The target is a lipocalin-like protein from Bacteroidota, possibly just one domain of it.

Target sequence: MNRIYLISLIILLNISCNGFGPVDMSIETENFKISQDELLGKWKMDSFSYKYLSSFKNDSIIIEFKNDSTFILNTSSKLFDNKIDNTTVKGTWKIESFKREKSIILNFKDNISKELQIYKNDKDFQLWHFLSDPDSGERIRFLR

Starting nanobody, numbered sequentially along the chain: EVQLVESGGGLVQAGGSLRLSCVASGITIDDDFVAWYRQPPGNERDWVATILSDNTQYADSVKGRFTVSRDNAKNTLYLQMNSLEPEDTATYYCWDDDREIWGQGTLVTVSS

This is the structural model for those sequences.
Amino acid sequence: MNRIYLISLIILLNISCNGFGPVDMSIETENFKISQDELLGKWKMDSFSYKYLSSFKNDSIIIEFKNDSTFILNTSSKLFDNKIDNTTVKGTWKIESFKREKSIILNFKDNISKELQIYKNDKDFQLWHFLSDPDSGERIRFLR
Amino acid sequence: EVQLVESGGGLVQAGGSLRLSCVASGITIDDDFVAWYRQPPGNERDWVATILSDNTQYADSVKGRFTVSRDNAKNTLYLQMNSLEPEDTATYYCWDDDREIWGQGTLVTVSS
């Protein structure tokens, strides 16, 4: 009883202290290796993300990373400001590391840049963008 | 008529340098998503370099040797190729992604 209660409490506190909100405790933010080849292909925005968006689209929101350092996204960069629209845009992408964290930098036209932070759970990577203070947990997530 | 015209190709010895030009006519390319590709003899077309606004990206095989740039006043895309190797032998094409057009290509031959 007490040991199970303590383990559950520690897990909940760690989730809250990390500023991710109600997330899987197996999510890693650092200490993993990744190459560009591992990110290639289509990534789909999940249903959780719609909680924080001001608009909807009937089709899934998909970003595709290609080996020529280009991406295709079936909405505009306003997604990163919580808005979906009916456009399809292209841009360039690269992985950058800063203080042991890894991110995808997305470059759009007009010198607009956005960031997807790379996280890892037990099975695969997840790509997140926080829409406000990370402690709020408000974010979009791309999974595959 | 809208077109892209590459020039500057030729025969060069390994270790040498060339600068390719891609002149756009009938359009302006000053904010376009533009790229260089190459097709080695008997192979498929491979991506080389991309420029989008002020952001440049390079294939791993050319990083540190090739530099892509744009001169908006001349409506021209450039590819500066340094430290050329025989494996760089290919026909080089410029691509405008916004207009979905290719140039005609310029042949680069790097001799050992």

Every structure and outcome here is computed, and none has been confirmed by experiment.

## Round 1: S53->L

The binder's S53, in CDR2, hydrogen bonds to the backbone of the target's D110 and rests against its loop neighbor N111. What does S53->L do to predicted affinity?

Result: Lowers it. The model no longer places the binder with confidence. Leucine's side chain cannot hydrogen bond, which probably makes it a poor partner for this polar loop. The starting design remains the baseline.

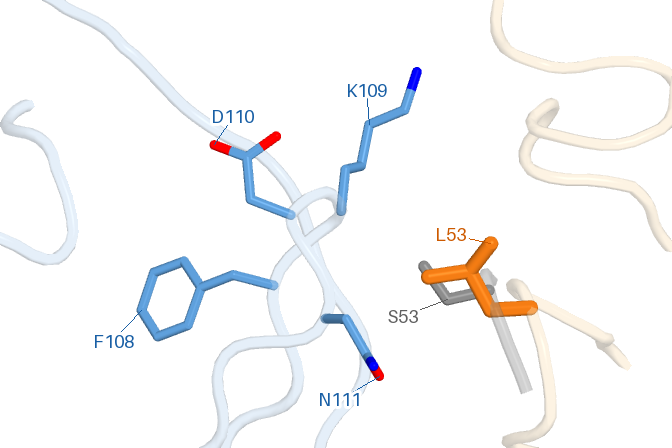
S53->L beside the target's D110 and N111, with the old side chain in gray, the new one in orange and target residues in blue. Throughout, dashed lines are the polar contacts of just the one model drawn; some don't hold up in repeat predictions, and the text doesn't count them.

## Round 2: F33->W

In CDR1, the binder's F33 lies against the target's strand residues T70, K90, G91 and T92. Could F33->W cost the binder some of its grip?

Result: Yes, the predicted grip loosens, and no reliable pose emerges. Tryptophan may be too bulky to let the binder sit close to the strands. The mutation is dropped.

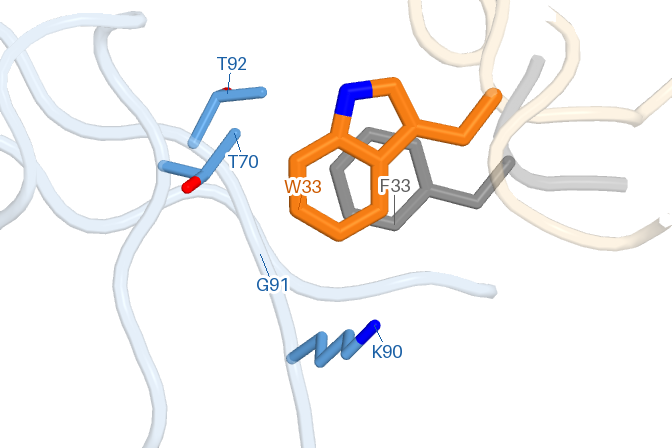
F33->W with the target's T70, K90, G91 and T92.

## Round 3: L52->Y and D97->N

The binder's L52, in CDR2, covers the target's G91, T92, F108 and K109, while D97, in CDR3, forms a salt bridge with the target's K90. Is the variant with L52->Y and D97->N a stronger binder than the baseline?

Result: No, it is predicted to be weaker, and its placement is uncertain. One mutation adds bulk and the other removes a charge, but this round cannot separate their effects. Neither is kept.

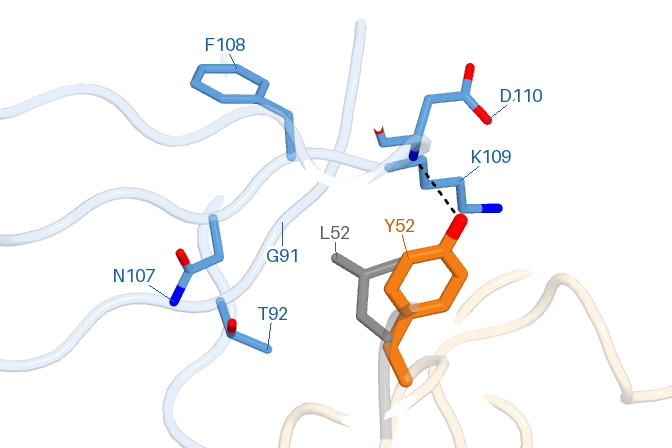
L52->Y near the target's G91, T92, F108 and K109.

## Round 4: F33->V and S53->Q

The binder's F33 still rests on the target's T70 and K90 through T92, and S53 still meets the target's D110 and N111. What do F33->V and S53->Q together do to predicted affinity?

Result: They raise it. V33 touches only the target's G91, and Q53 hydrogen bonds to the backbone of the target's N111. Elsewhere, the binder's T50 gains a hydrogen bond to the target's D68 backbone. The binder's D97 now bonds through its own backbone to K90, though it also comes close to the like-charged D68. The binder's L52 loses touch with K109, and its D54 stops hydrogen bonding to N111.

Such scattered changes suggest that the binder reseats itself, perhaps because valine makes room while glutamine reaches the loop. Neither mutation can be credited alone, and both enter the baseline.

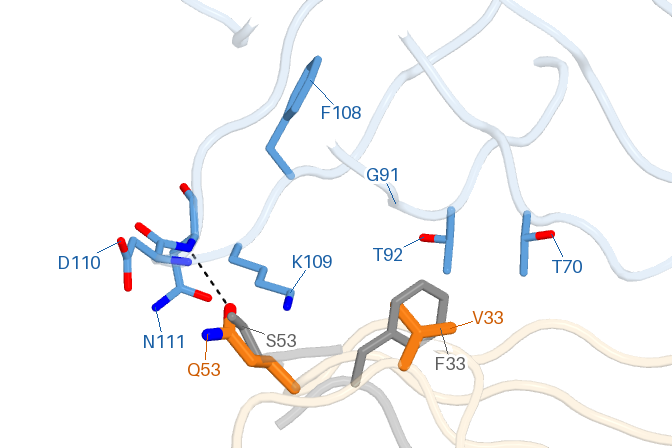
F33->V and S53->Q with the target's G91, T92, D110 and N111.

## Round 5: L52->Y

In the new baseline, the binder's L52 nestles against the target's G91, T92, N107 and F108. Could L52->Y, on its own, cost the binder some grip?

Result: Yes, the predicted grip loosens sharply, and the model finds no convincing pose. A rigid ring tipped with a hydroxyl probably fits poorly in the space leucine fills. L52 stays.

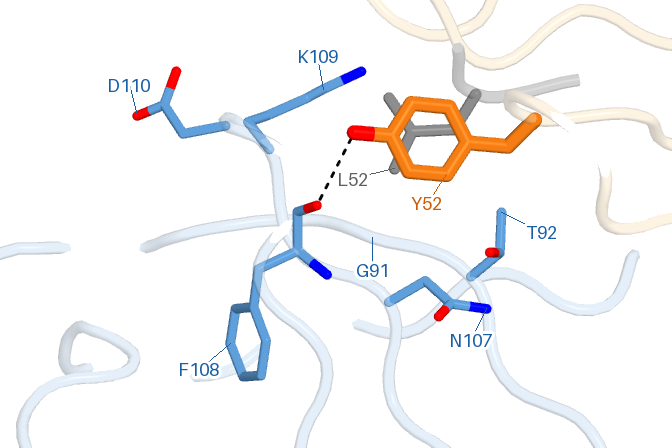
L52->Y among the target's G91, T92, N107 and F108.

## Round 6: Q57->R

The binder's Q57, in CDR2, touches the target's S69 and K94. Is the Q57->R variant a stronger binder than the baseline?

Result: No, it is predicted to be far weaker, with no dependable placement on the target. Arginine brings a long, positive side chain next to the target's positive K94, so repulsion or crowding is a plausible cause. The baseline is unchanged.

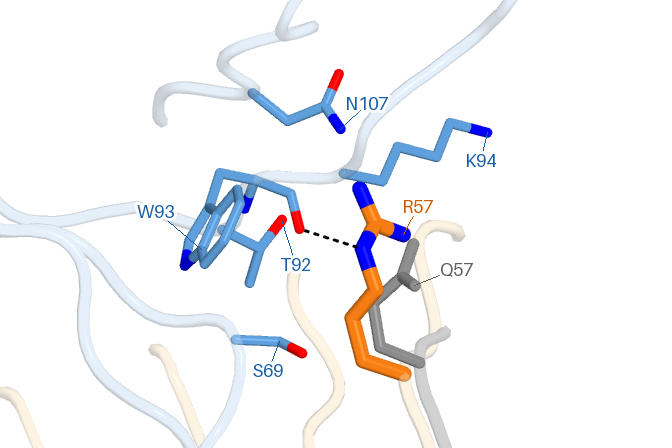
Q57->R near the target's S69, T92 and K94.

## Round 7: Q57->H

The binder again starts with Q57 against the target's S69 and K94. What does Q57->H do to predicted affinity?

Result: Raises it. H57 keeps those contacts and also meets the target's T92, packing against it and forming a hydrogen bond. Histidine is compact and mostly uncharged at neutral pH, which likely lets it offer a polar partner to T92 while lying comfortably beside the lysine. H57 joins the baseline.

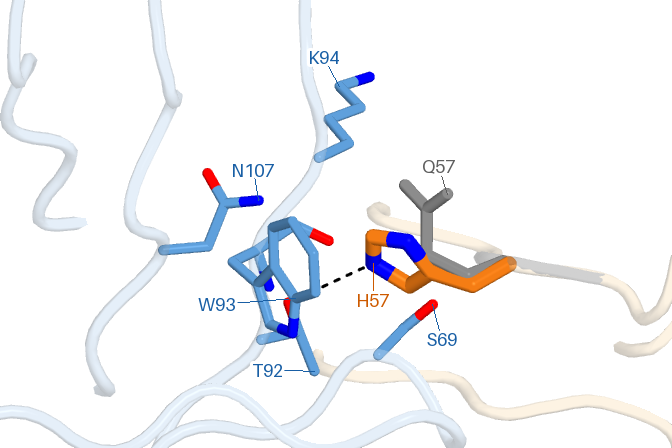
Q57->H near the target's S69, T92 and K94.

## Round 8: D97->A

The binder's D97 holds the target's K90 through a salt bridge and a backbone hydrogen bond, and it also sits near the target's acidic D68. Could D97->A cost the binder some grip?

Result: No, the predicted grip tightens. A97 keeps the backbone hydrogen bond, while the salt bridge and the like-charge encounter both disappear. Relief from repulsion by D68 probably outweighs the lost pairing, especially as the binder's E100 can also pair with K90. D97->N removed the charge too, but it came with L52->Y on an earlier baseline and so says little here. A97 is carried forward.

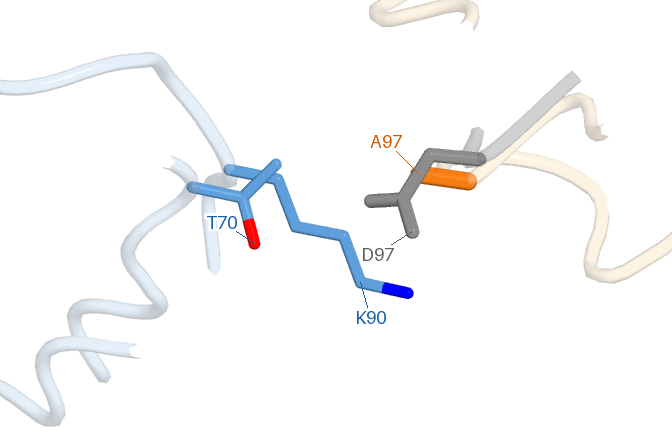
D97->A beside the target's T70 and K90.

## Round 9: D31->E

The binder's D31, in CDR1, lies close to the target's D110, another negative charge. Is the D31->E variant a stronger binder than the baseline?

Result: No, the two are predicted to be equivalent. E31 is still near D110, so lengthening the side chain seems to leave any repulsion in place. D31 stays.

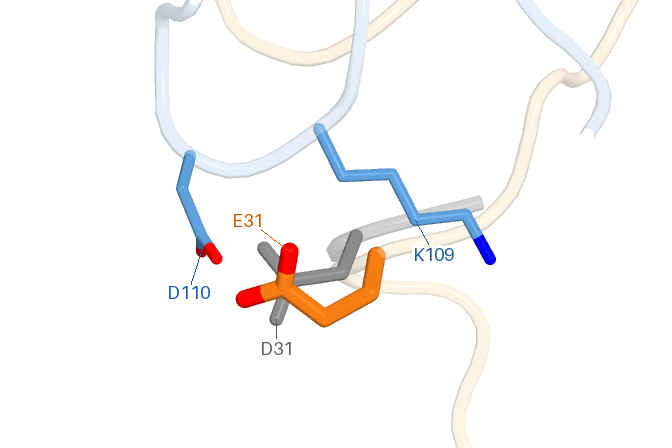
D31->E near the target's K109 and D110.

## Round 10: D30->E

The binder's D30, also in CDR1, makes no consistent contact with the target. What does D30->E do to predicted affinity?

Result: Nothing meaningful; it holds steady. E30 does not engage the target either. The salt bridge between the binder's D98 and the target's K109 drops out, which suggests that this pairing contributes little. The mutation is not adopted.

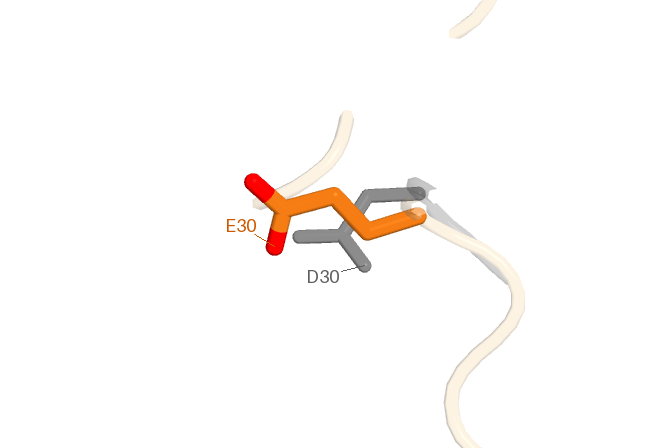
D30->E, with no target residue near enough to draw.

## Round 11: L52->A and E100->R

The binder's L52 sits on the target's G91, T92, N107 and F108, and its E100, in CDR3, forms a salt bridge with the target's K90. Could L52->A with E100->R cost the binder some grip?

Result: Yes, the predicted grip loosens greatly, and the pose becomes uncertain. Alanine would give up most of leucine's packing, and arginine would put a positive charge near K90. Either or both could be responsible, and both are discarded.

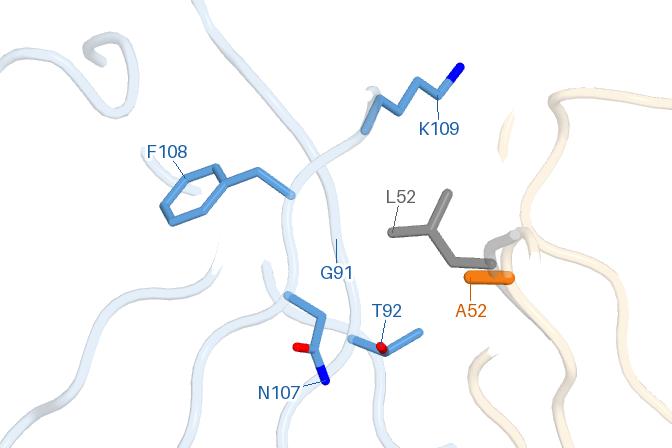
L52->A with the target's G91, T92, N107 and F108.

## Round 12: E100->D

The binder's E100 pairs with the target's K90. Is the E100->D variant, with the same charge on a shorter side chain, a stronger binder than the baseline?

Result: No, it is predicted to be about equal. D100 has no lasting contact with the target, presumably because it falls short of K90. The salt bridge looks dispensable, although reversing the charge could be another matter. E100 stays.

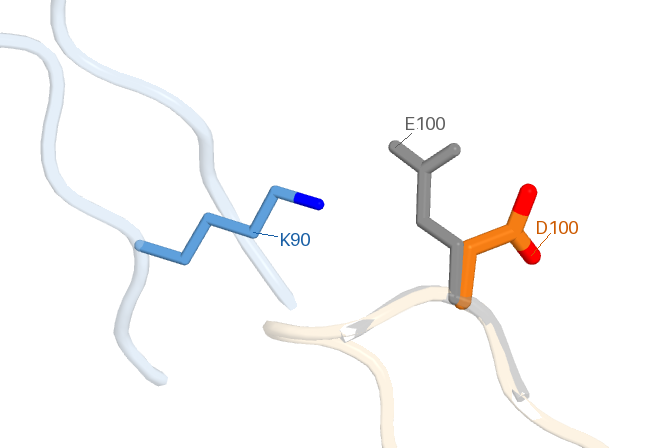
E100->D and the target's K90.

## Round 13: I29->V

The binder's I29, in CDR1, has no regular contact with the target. What does I29->V do to predicted affinity?

Result: Nothing of note. V29 also stays clear of the target, and trimming a single carbon here apparently leaves the interface undisturbed. The baseline keeps I29.

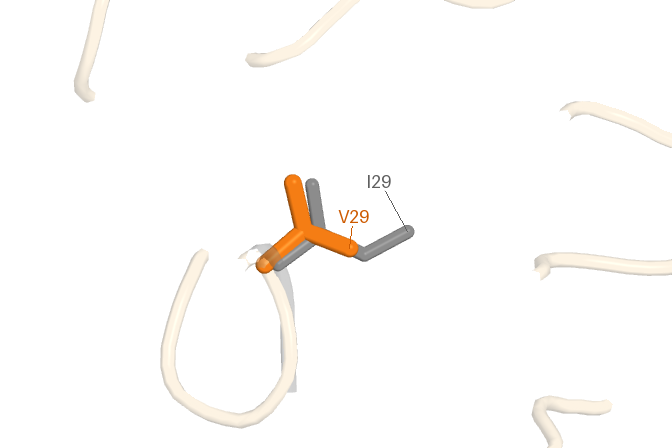
I29->V, with no target residue within drawing range.

## Round 14: L52->F

The binder's L52 lies on the patch formed by the target's G91, T92, N107 and F108. Could L52->F cost the binder some grip?

Result: Yes, the predicted grip is much looser. F52 touches the same residues and the target's K109 as well, so the contacts alone do not explain the drop. Since tyrosine also fares badly, the patch may suit leucine's branched shape better than a flat ring, with or without a hydroxyl. L52 is retained.

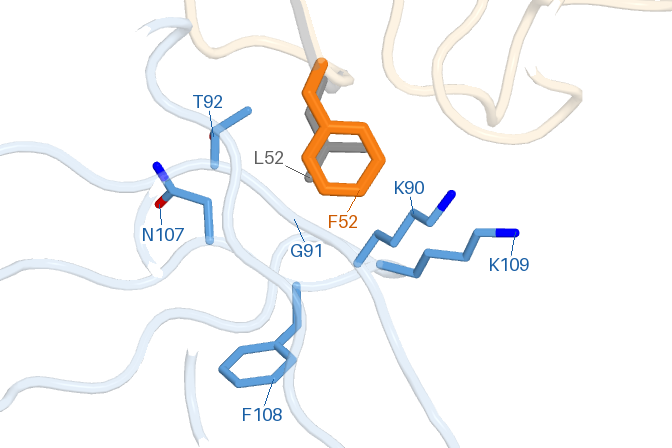
L52->F among the target's G91, T92, N107, F108 and K109.

## Round 15: D32->T

The binder's D32, in CDR1, forms a salt bridge with the target's K109. Is the D32->T variant a stronger binder than the baseline?

Result: No, the predictions are about level. T32 only grazes K109, while the binder's D31 now leans on that lysine and its V33 reaches the target's T92. These contacts may offset the lost salt bridge, or the bridge may have been worth little. D32 stays.

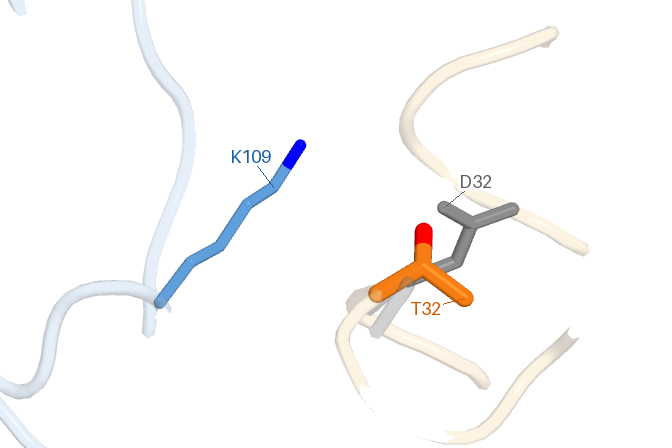
D32->T beside the target's K109.

## What this target wants

The best design is the baseline from round 8, carrying F33->V, S53->Q, Q57->H and D97->A. It is predicted to bind far better than the starting nanobody, and its interface is modelled with confidence.

Final sequence: EVQLVESGGGLVQAGGSLRLSCVASGITIDDDVVAWYRQPPGNERDWVATILQDNTHYADSVKGRFTVSRDNAKNTLYLQMNSLEPEDTATYYCWDADREIWGQGTLVTVSS

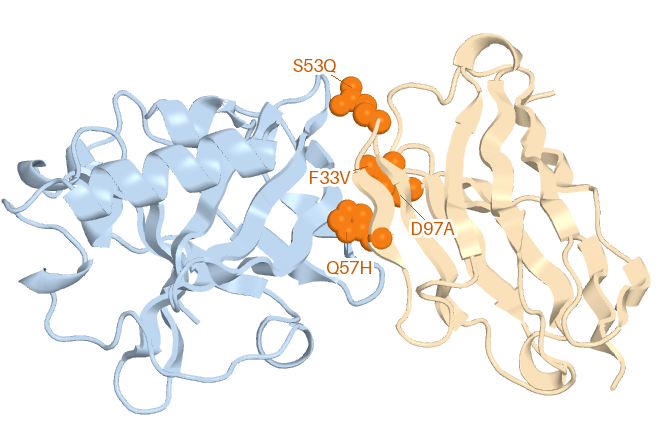
The whole final complex, with the target in pale blue, the binder in pale orange and the side chains that differ from the start as orange spheres.

The predictions favor a binder that fits closely against the target's strands, with CDR2 carrying much of the interface. They prefer leucine at binder position 52, over the target's G91, T92, N107 and F108, and a compact polar ring at 57 that can hydrogen bond to the target's T92. They also favor a small hydrophobic side chain at 33 combined with a polar one at 53 that reaches the target's D110 and N111 backbone, though these gains were only seen together. At 97, alanine is preferred to aspartate, and the backbone bond to the target's K90 persists.

The binder's Y37, W47 and T50 meet the target around D68 and S69, and its N55 touches the target's N107, but none of them was varied. Salt bridges from binder positions 32, 98 and 100 to the target's lysines each seem expendable, and conservative swaps at 29 through 31 change little.

The predictions argue against aromatic rings at binder position 52, tryptophan at 33, leucine at 53, arginine at 57 and the combination of A52 with R100. On this surface, they appear to reward close fit and hydrogen bonding more than added bulk or charge pairing.